# An antibody Fv against SgcA

The target is SgcA, a putative bacterial phosphotransferase IIA component.

Target sequence: MINDIKWVQAQRKATDWRQAVEIATRPLVAYGAAQPCYVNGIIENTLNWGPYYLIAPGIALPHARPEQGANYNQVSITTLRTPVAFGNEECDPVWLLLCVSATDANAHILTIQRISQFIDSPQRLTAVGNASTDDALFALVSG

Starting Fv: VH: EVQLVESGGGLVQPGGSLRLSCAASEIKVGRYIMRWVRQAPGKGLEWVSDIRSMGSTYYADSVKGRFSISRDNSKNTMYLQMSDLRAEDTAVYYCARQKQLFPGVFDVWGQGTTVTVSS VL: DIQMTQSPASLSASVGDRVTISCQASQDIYVDVNWYQHKPGRAPKLLIFDATTLHTGVPSRFSGSGSGTHFTLTISSLQPEDIATYYCLQGLTIHSTFGGGTKVEIK

Predicted complex (target, then binder):
């Protein structure tokens, strides 16, 4: 799922949900997994549909449709030093973002399944939240 | 198993009011986009209303101003308040839940509750 | 609003036949079309989403194709339990729109 530290961002600071999405998407854009417009697609979808990508308390999977700028399948992982609200009473505030670029619905489903297995361990989530550096976080997610 | 159960349908006179309920099990309605869809006798399916997870609401033109969608997260229930009912509102009303992570896709549906608007 | 035009309005076929139902969108909706099966007295059932992706538990005889403005639902070998009305639904915009439906019957 994540095989290179360039996809990993520990303890980043964001002031609101828009900045959190921008930060989480940045590695995908910087390394070509997504086009620059992909972040705008995520923001527009959020404004239109609400934060549909919040899957559990504190955890978001920001993503847009493939035609909104996905180049190849990749995930980035970002933890926030201070959790931010996305506007969902059941899942706010968000501290973990797994930003997804996927080129079709089947790739999305497979990626979501892997992420669901990853977050289904309270012990792993605690360790992820406590990782203070990109190196420490990468060690928990590489595999 | 995720289930949605509609209730509150019945016979009502034109101009009357009725409140439909959609109770959910095994999911939190506040985490999803929730939807009402109806089917009038002899007609196809028609979208009625959505409530987003953040609480914003959307309506078909045919019901705008007369219907109000809401939810109560503490009761895990979505509602459709119908006012100024007309004969053309006679239908089976279904509630549906958004497929997680796919905002325009609805994968779990209730069995429906019937509203009849008749003199 | 995006108009969804579905054809045919009804069809009759024999058990084992290949059945194809078409749906035309009034503008480009990429792959954001979903297909539903609806039987009277039953809940609508999601069959296909995002034009081609089979929903969990749906028999493999159902398939979808298309992108842009033209989409098809195919039943490769019609079974008696497939008697239903089939609807396409665009999922791209907030104001969702159904096609008019295709009633499938056994002759």

The site includes a stretch from L47 to P57, neighbouring L61 to E67, an acidic loop from G87 to C91, and a helix from A105 to I112. Binder residues are marked VH or VL, and unmarked residues are the target's. Numbering is sequential along each chain.

All structures and binding outcomes here are predictions, untested by experiment. Each mutant is built on and compared with the working design, the best so far.

## CDR-H3 and its neighbours

Problem: Is the VH F102V mutant predicted to hold the target as well as before?

Solution: No, far less well. VH F102 in CDR-H3 rests against I109, and with valine the model cannot place the binder reliably. The short branch probably lacks the ring's reach and surface.

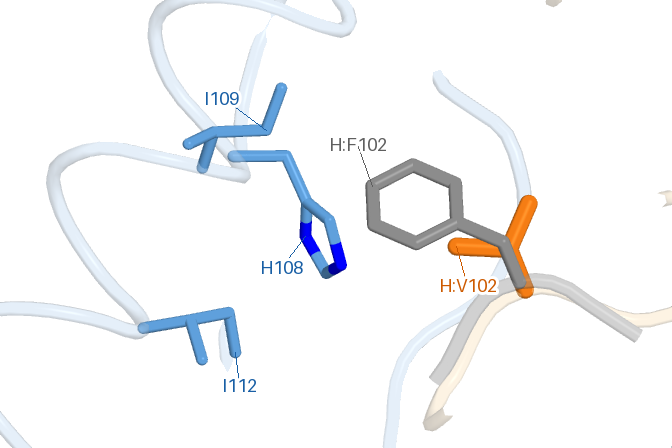
VH F102V near H108, I109 and I112, with the old side chain gray, the new orange and target residues blue. In every panel, a dashed line is a polar contact in that particular model; only those that persist from model to model count as bonds in the text.

Problem: What does VH R52W + VL T93L do to the complex's predicted strength?

Solution: It weakens it greatly. VH R52 in CDR-H2 lies against W49, which VL T93 in CDR-L3 only grazes. No dependable binding arrangement remains. Added bulk may crowd W49, but neither change is tested alone.

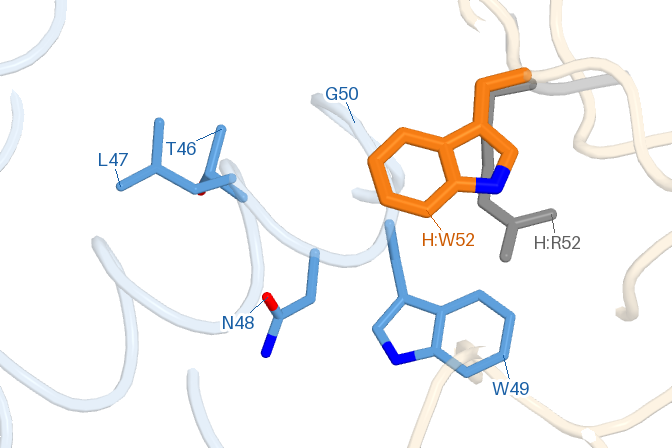
VH R52W beside N48, W49 and G50.

Problem: Is VH L101G likely to hurt the interaction?

Solution: Yes, it likely does. This CDR-H3 leucine nestles among Y53, I55, L61, H63 and I112. Glycine keeps the backbone hydrogen bond to H63 but loses that packing, presumably leaving a largely nonpolar pocket empty.

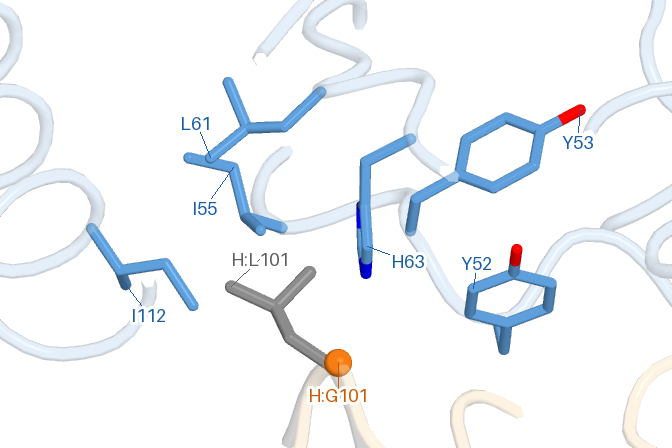
VH L101G among Y53, I55, L61, H63 and I112.

## CDR-H1 and CDR-H2

Problem: In the model, does VH R31Q tighten or loosen the complex?

Solution: It loosens it. The CDR-H1 arginine lies along E90 and C91, whereas glutamine hydrogen-bonds to the L54 backbone. VH G30 loses its bond to N88, and VL F49 leaves I109. A long, positive side chain probably suits the acidic loop better.

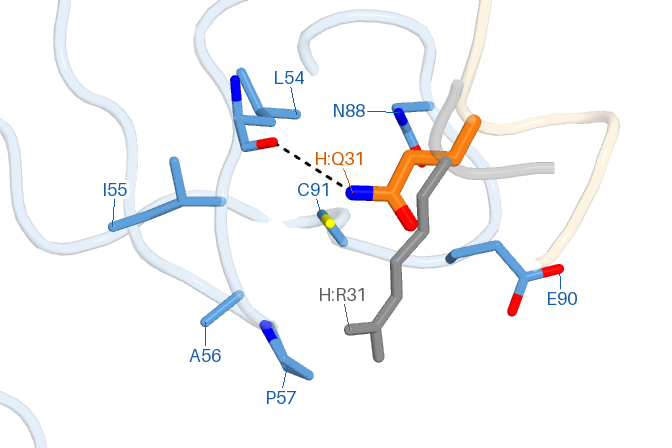
VH R31Q near L54, E90 and C91.

Problem: Is VH G30S a stronger predicted binder than the working design?

Solution: No, about equivalent. Serine keeps this CDR-H1 position's backbone bond to N88 and adds a hydrogen bond to E90, but VH R31 stops packing on E90. The gain and loss may cancel.

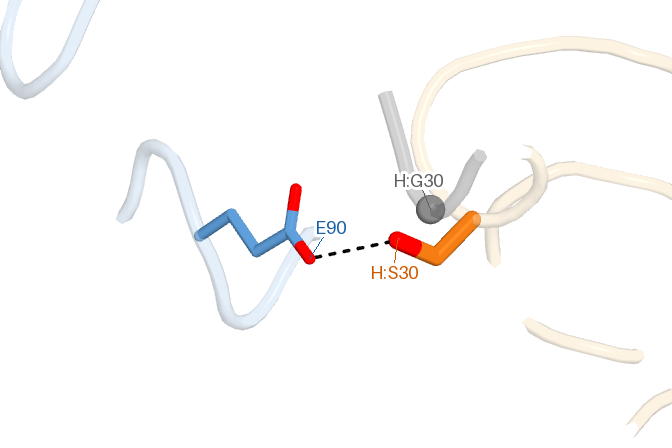
VH G30S beside E90.

Problem: Is VH R52G a weaker or stronger predicted partner?

Solution: Weaker, it appears. Glycine hardly reaches W49, which arginine packs against. New contacts, including VH M54 with G87 and VH Y58 with the N48 backbone, apparently cannot replace that cover.

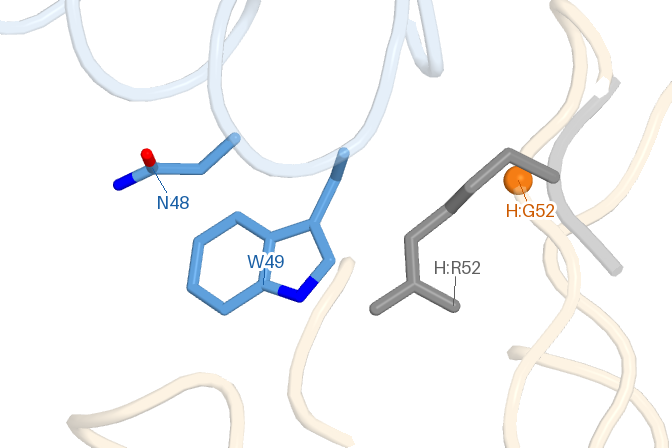
VH R52G beside N48 and W49.

## The helix, the pocket and W49

Problem: Is VL T53N expected to keep its hold on the target?

Solution: No, it holds less well. The CDR-L2 threonine skims A105, N106 and I109. Asparagine settles against I109, while VH F102 loses that contact and VL D50 leaves A105. A polar amide is probably a poor substitute for the ring there.

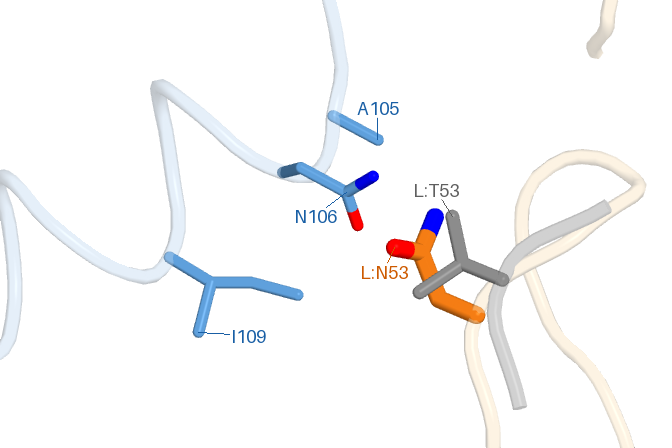
VL T53N near A105, N106 and I109.

Problem: How does VH F102I + VL Y30N affect predicted strength?

Solution: It lowers it sharply. Isoleucine loses I109 and finds no lasting contact, while CDR-L1 asparagine still touches E67, as tyrosine does. A new salt bridge from VL D50 to R65 brings no rescue. The valine result suggests the missing VH ring matters, though this pair cannot isolate it.

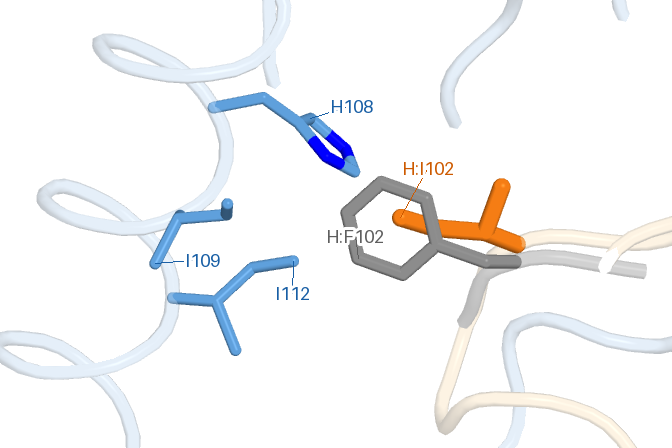
VH F102I near H108, I109 and I112.

Problem: Is VH R52T + VH Q100Y likely to harm binding?

Solution: No, it probably stays the same. Threonine still packs on W49. In CDR-H3, tyrosine keeps glutamine's packing on I55 but loses the hydrogen bond to its backbone, while VH R31 gains a salt bridge to E90. These shifts may balance.

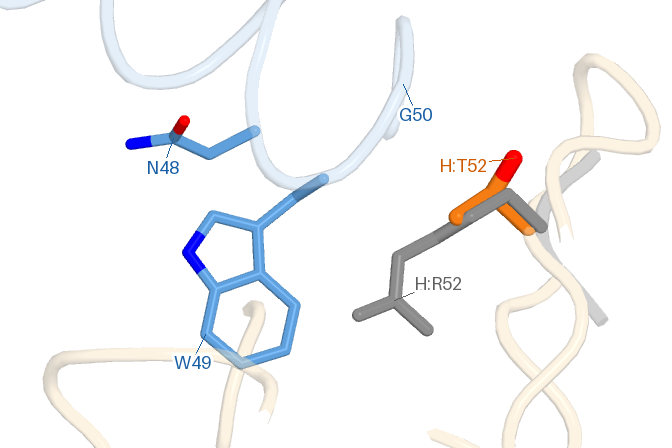
VH R52T beside N48, W49 and G50.

Problem: Does VH L101H tighten or loosen the modelled complex?

Solution: It loosens it greatly. Histidine keeps most of leucine's neighbours and the H63 bond, trading I55 for H108. It fares worse than even glycine, which suggests that burying a polar ring here costs more than leaving a gap.

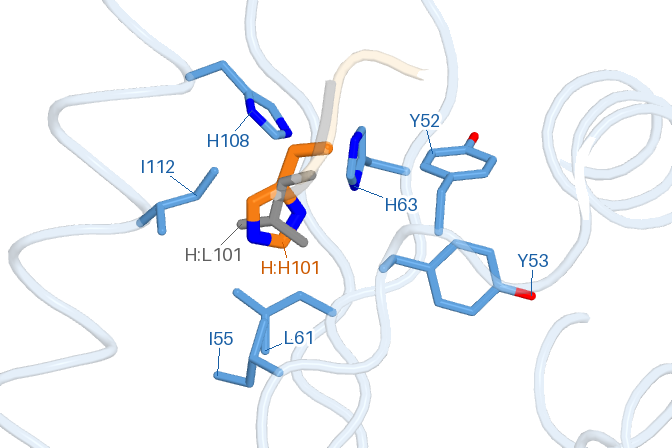
VH L101H among Y53, I55, L61, H63, H108 and I112.

Problem: Is VH Q98I + VL I94H predicted to bind more strongly than the working design?

Solution: No, more weakly. Before and after, VH position 98 in CDR-H3 only brushes Y52, and VL position 94 in CDR-L3 brushes N48 and W49. The contacts do not explain the decline.

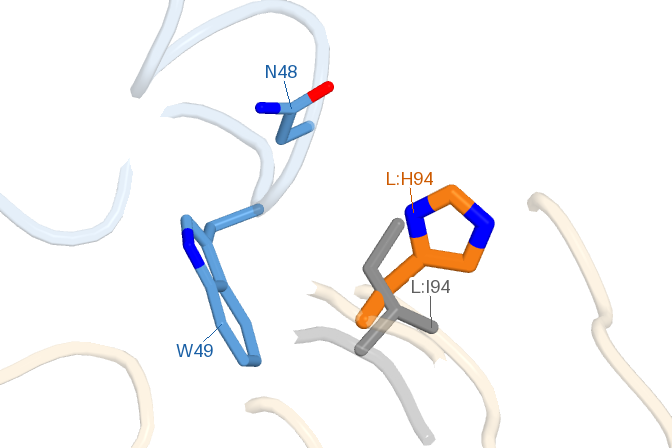
VL I94H beside N48 and W49.

## Around N48, R65 and the site's rim

Problem: Does VH Y58K make a weaker or stronger partner in the model?

Solution: Stronger, it appears, and it becomes the working design. The CDR-H2 tyrosine scarcely meets N48, and lysine makes no stable target contact. VL T53 gains packing on A105, but it does so in weaker mutants too, so the cause is unclear.

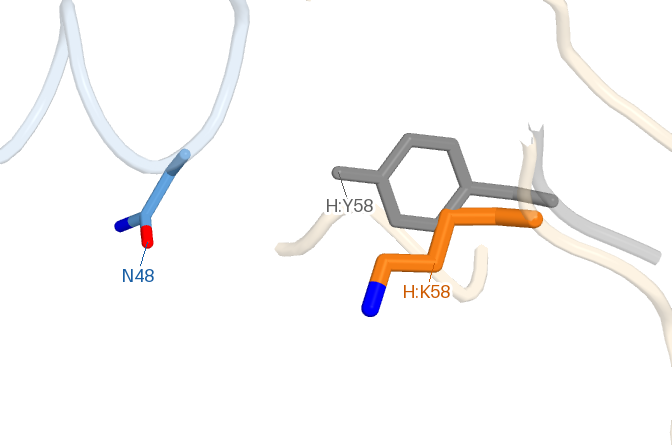
VH Y58K near N48.

Problem: Is VL D32Y + VL T53I expected to hold on as well as before?

Solution: Yes, even better, and both changes carry forward. The CDR-L1 aspartate forms a salt bridge with R65 but sits near the like-charged E67. Tyrosine packs on both and hydrogen-bonds to E67. Isoleucine extends threonine's A105 contact to I109, and VH R31 and VH Q100 gain hydrogen bonds. Relieved repulsion and nonpolar packing may both contribute.

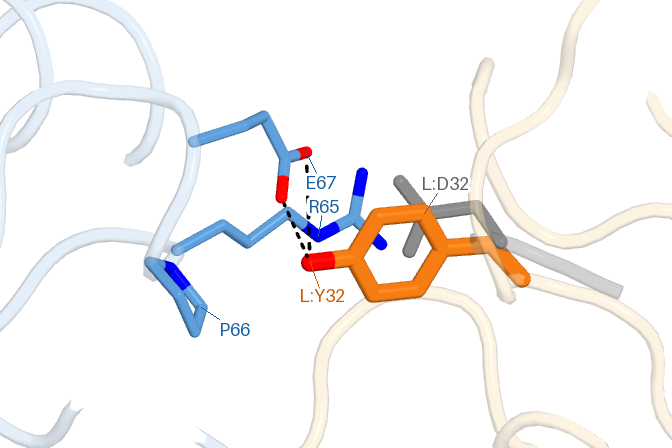
VL D32Y beside R65, P66 and E67.

Problem: What does VH P103G + VL L92K do to predicted strength?

Solution: It cuts it severely. Both positions keep their backbone bonds to R65, but glycine loses proline's packing on W49 and Y52, and VH F102 leaves I112. CDR-H3 may become too flexible, and the CDR-L3 lysine may repel R65. Their shares cannot be separated.

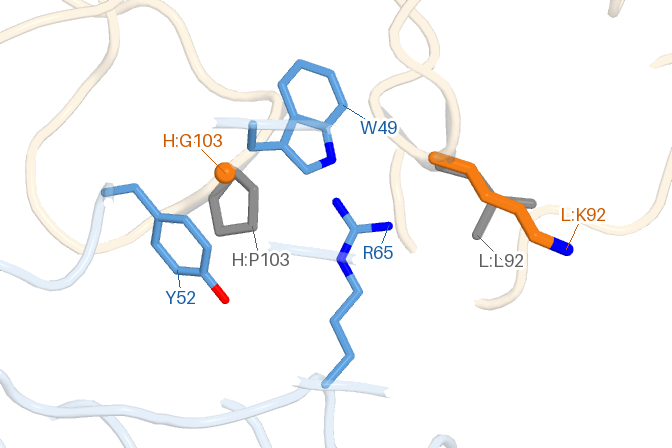
VH P103G and VL L92K near W49, Y52 and R65.

Problem: Is VH M54D + VL I94P likely to hurt the interaction?

Solution: No, it should help, and both join the working design. In CDR-H2, methionine touches G50 and P51, whereas aspartate touches P51 and G87. Proline adds N48 to isoleucine's W49 contact. VH S53 gains a hydrogen bond to the P51 backbone and VH N73 one to E90, though VH R31 and VH Q100 lose their recent bonds. The pair may seat the loops more snugly.

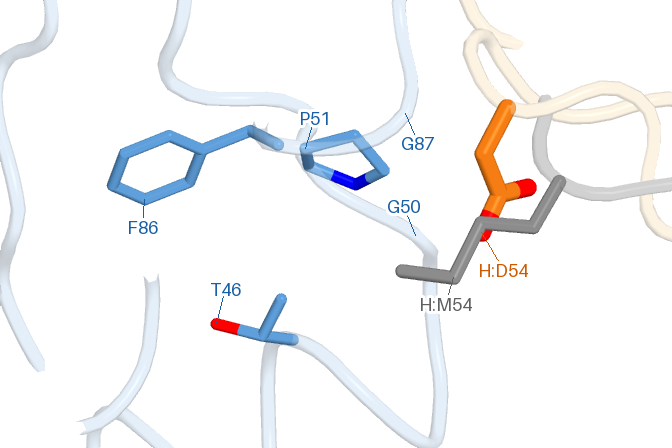
VH M54D near G50, P51 and G87.

Problem: In the model, does VH R52T + VL D50T tighten or loosen the complex?

Solution: Neither appreciably, so the working design stands. VH T52 keeps the packing on W49 and G50 but loses arginine's bond to the N48 backbone. In CDR-L2, VL T50 packs on A105, which aspartate only grazes. VH Q100 gains a bond to I55, while VL G91 and VL L92 lose theirs to R65, plausibly an even trade.

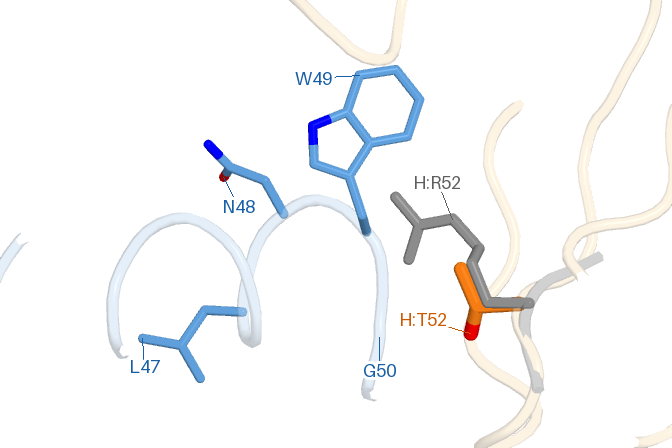
VH R52T beside N48, W49 and G50.

## The whole interface

The best design carries VH M54D + VH Y58K + VL D32Y + VL T53I + VL I94P. Its interface is confidently modelled, and its predicted binding is far better than the start's.

Final Fv: VH: EVQLVESGGGLVQPGGSLRLSCAASEIKVGRYIMRWVRQAPGKGLEWVSDIRSDGSTKYADSVKGRFSISRDNSKNTMYLQMSDLRAEDTAVYYCARQKQLFPGVFDVWGQGTTVTVSS VL: DIQMTQSPASLSASVGDRVTISCQASQDIYVYVNWYQHKPGRAPKLLIFDATILHTGVPSRFSGSGSGTHFTLTISSLQPEDIATYYCLQGLTPHSTFGGGTKVEIK

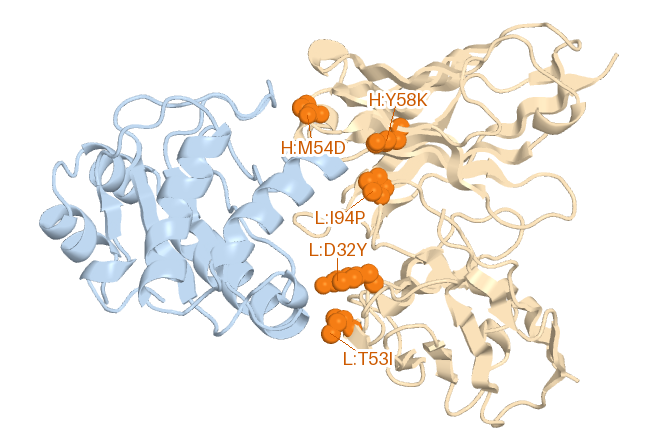
The final complex, with the target pale blue, the binder pale orange and changed side chains as orange spheres.

The predictions favor a nonpolar CDR-H3 core: leucine at VH 101 in the pocket, an aromatic ring at VH 102 against I109, and probably proline at VH 103 against W49 and Y52. They also favor a side chain covering W49 at VH 52, either arginine or, judging from paired changes, threonine, and arginine at VH 31 beside E90.

Around that core, they favor lysine at VH 58 and two combinations: VL Y32 facing R65 and E67 with VL I53 on the helix, and VH D54 with VL P94 flanking the N48 to P51 stretch. They disfavor emptying the pocket or putting histidine in it, shrinking VH F102, stripping the side chain from VH 52, and placing an amide at VH 31 or VL 53.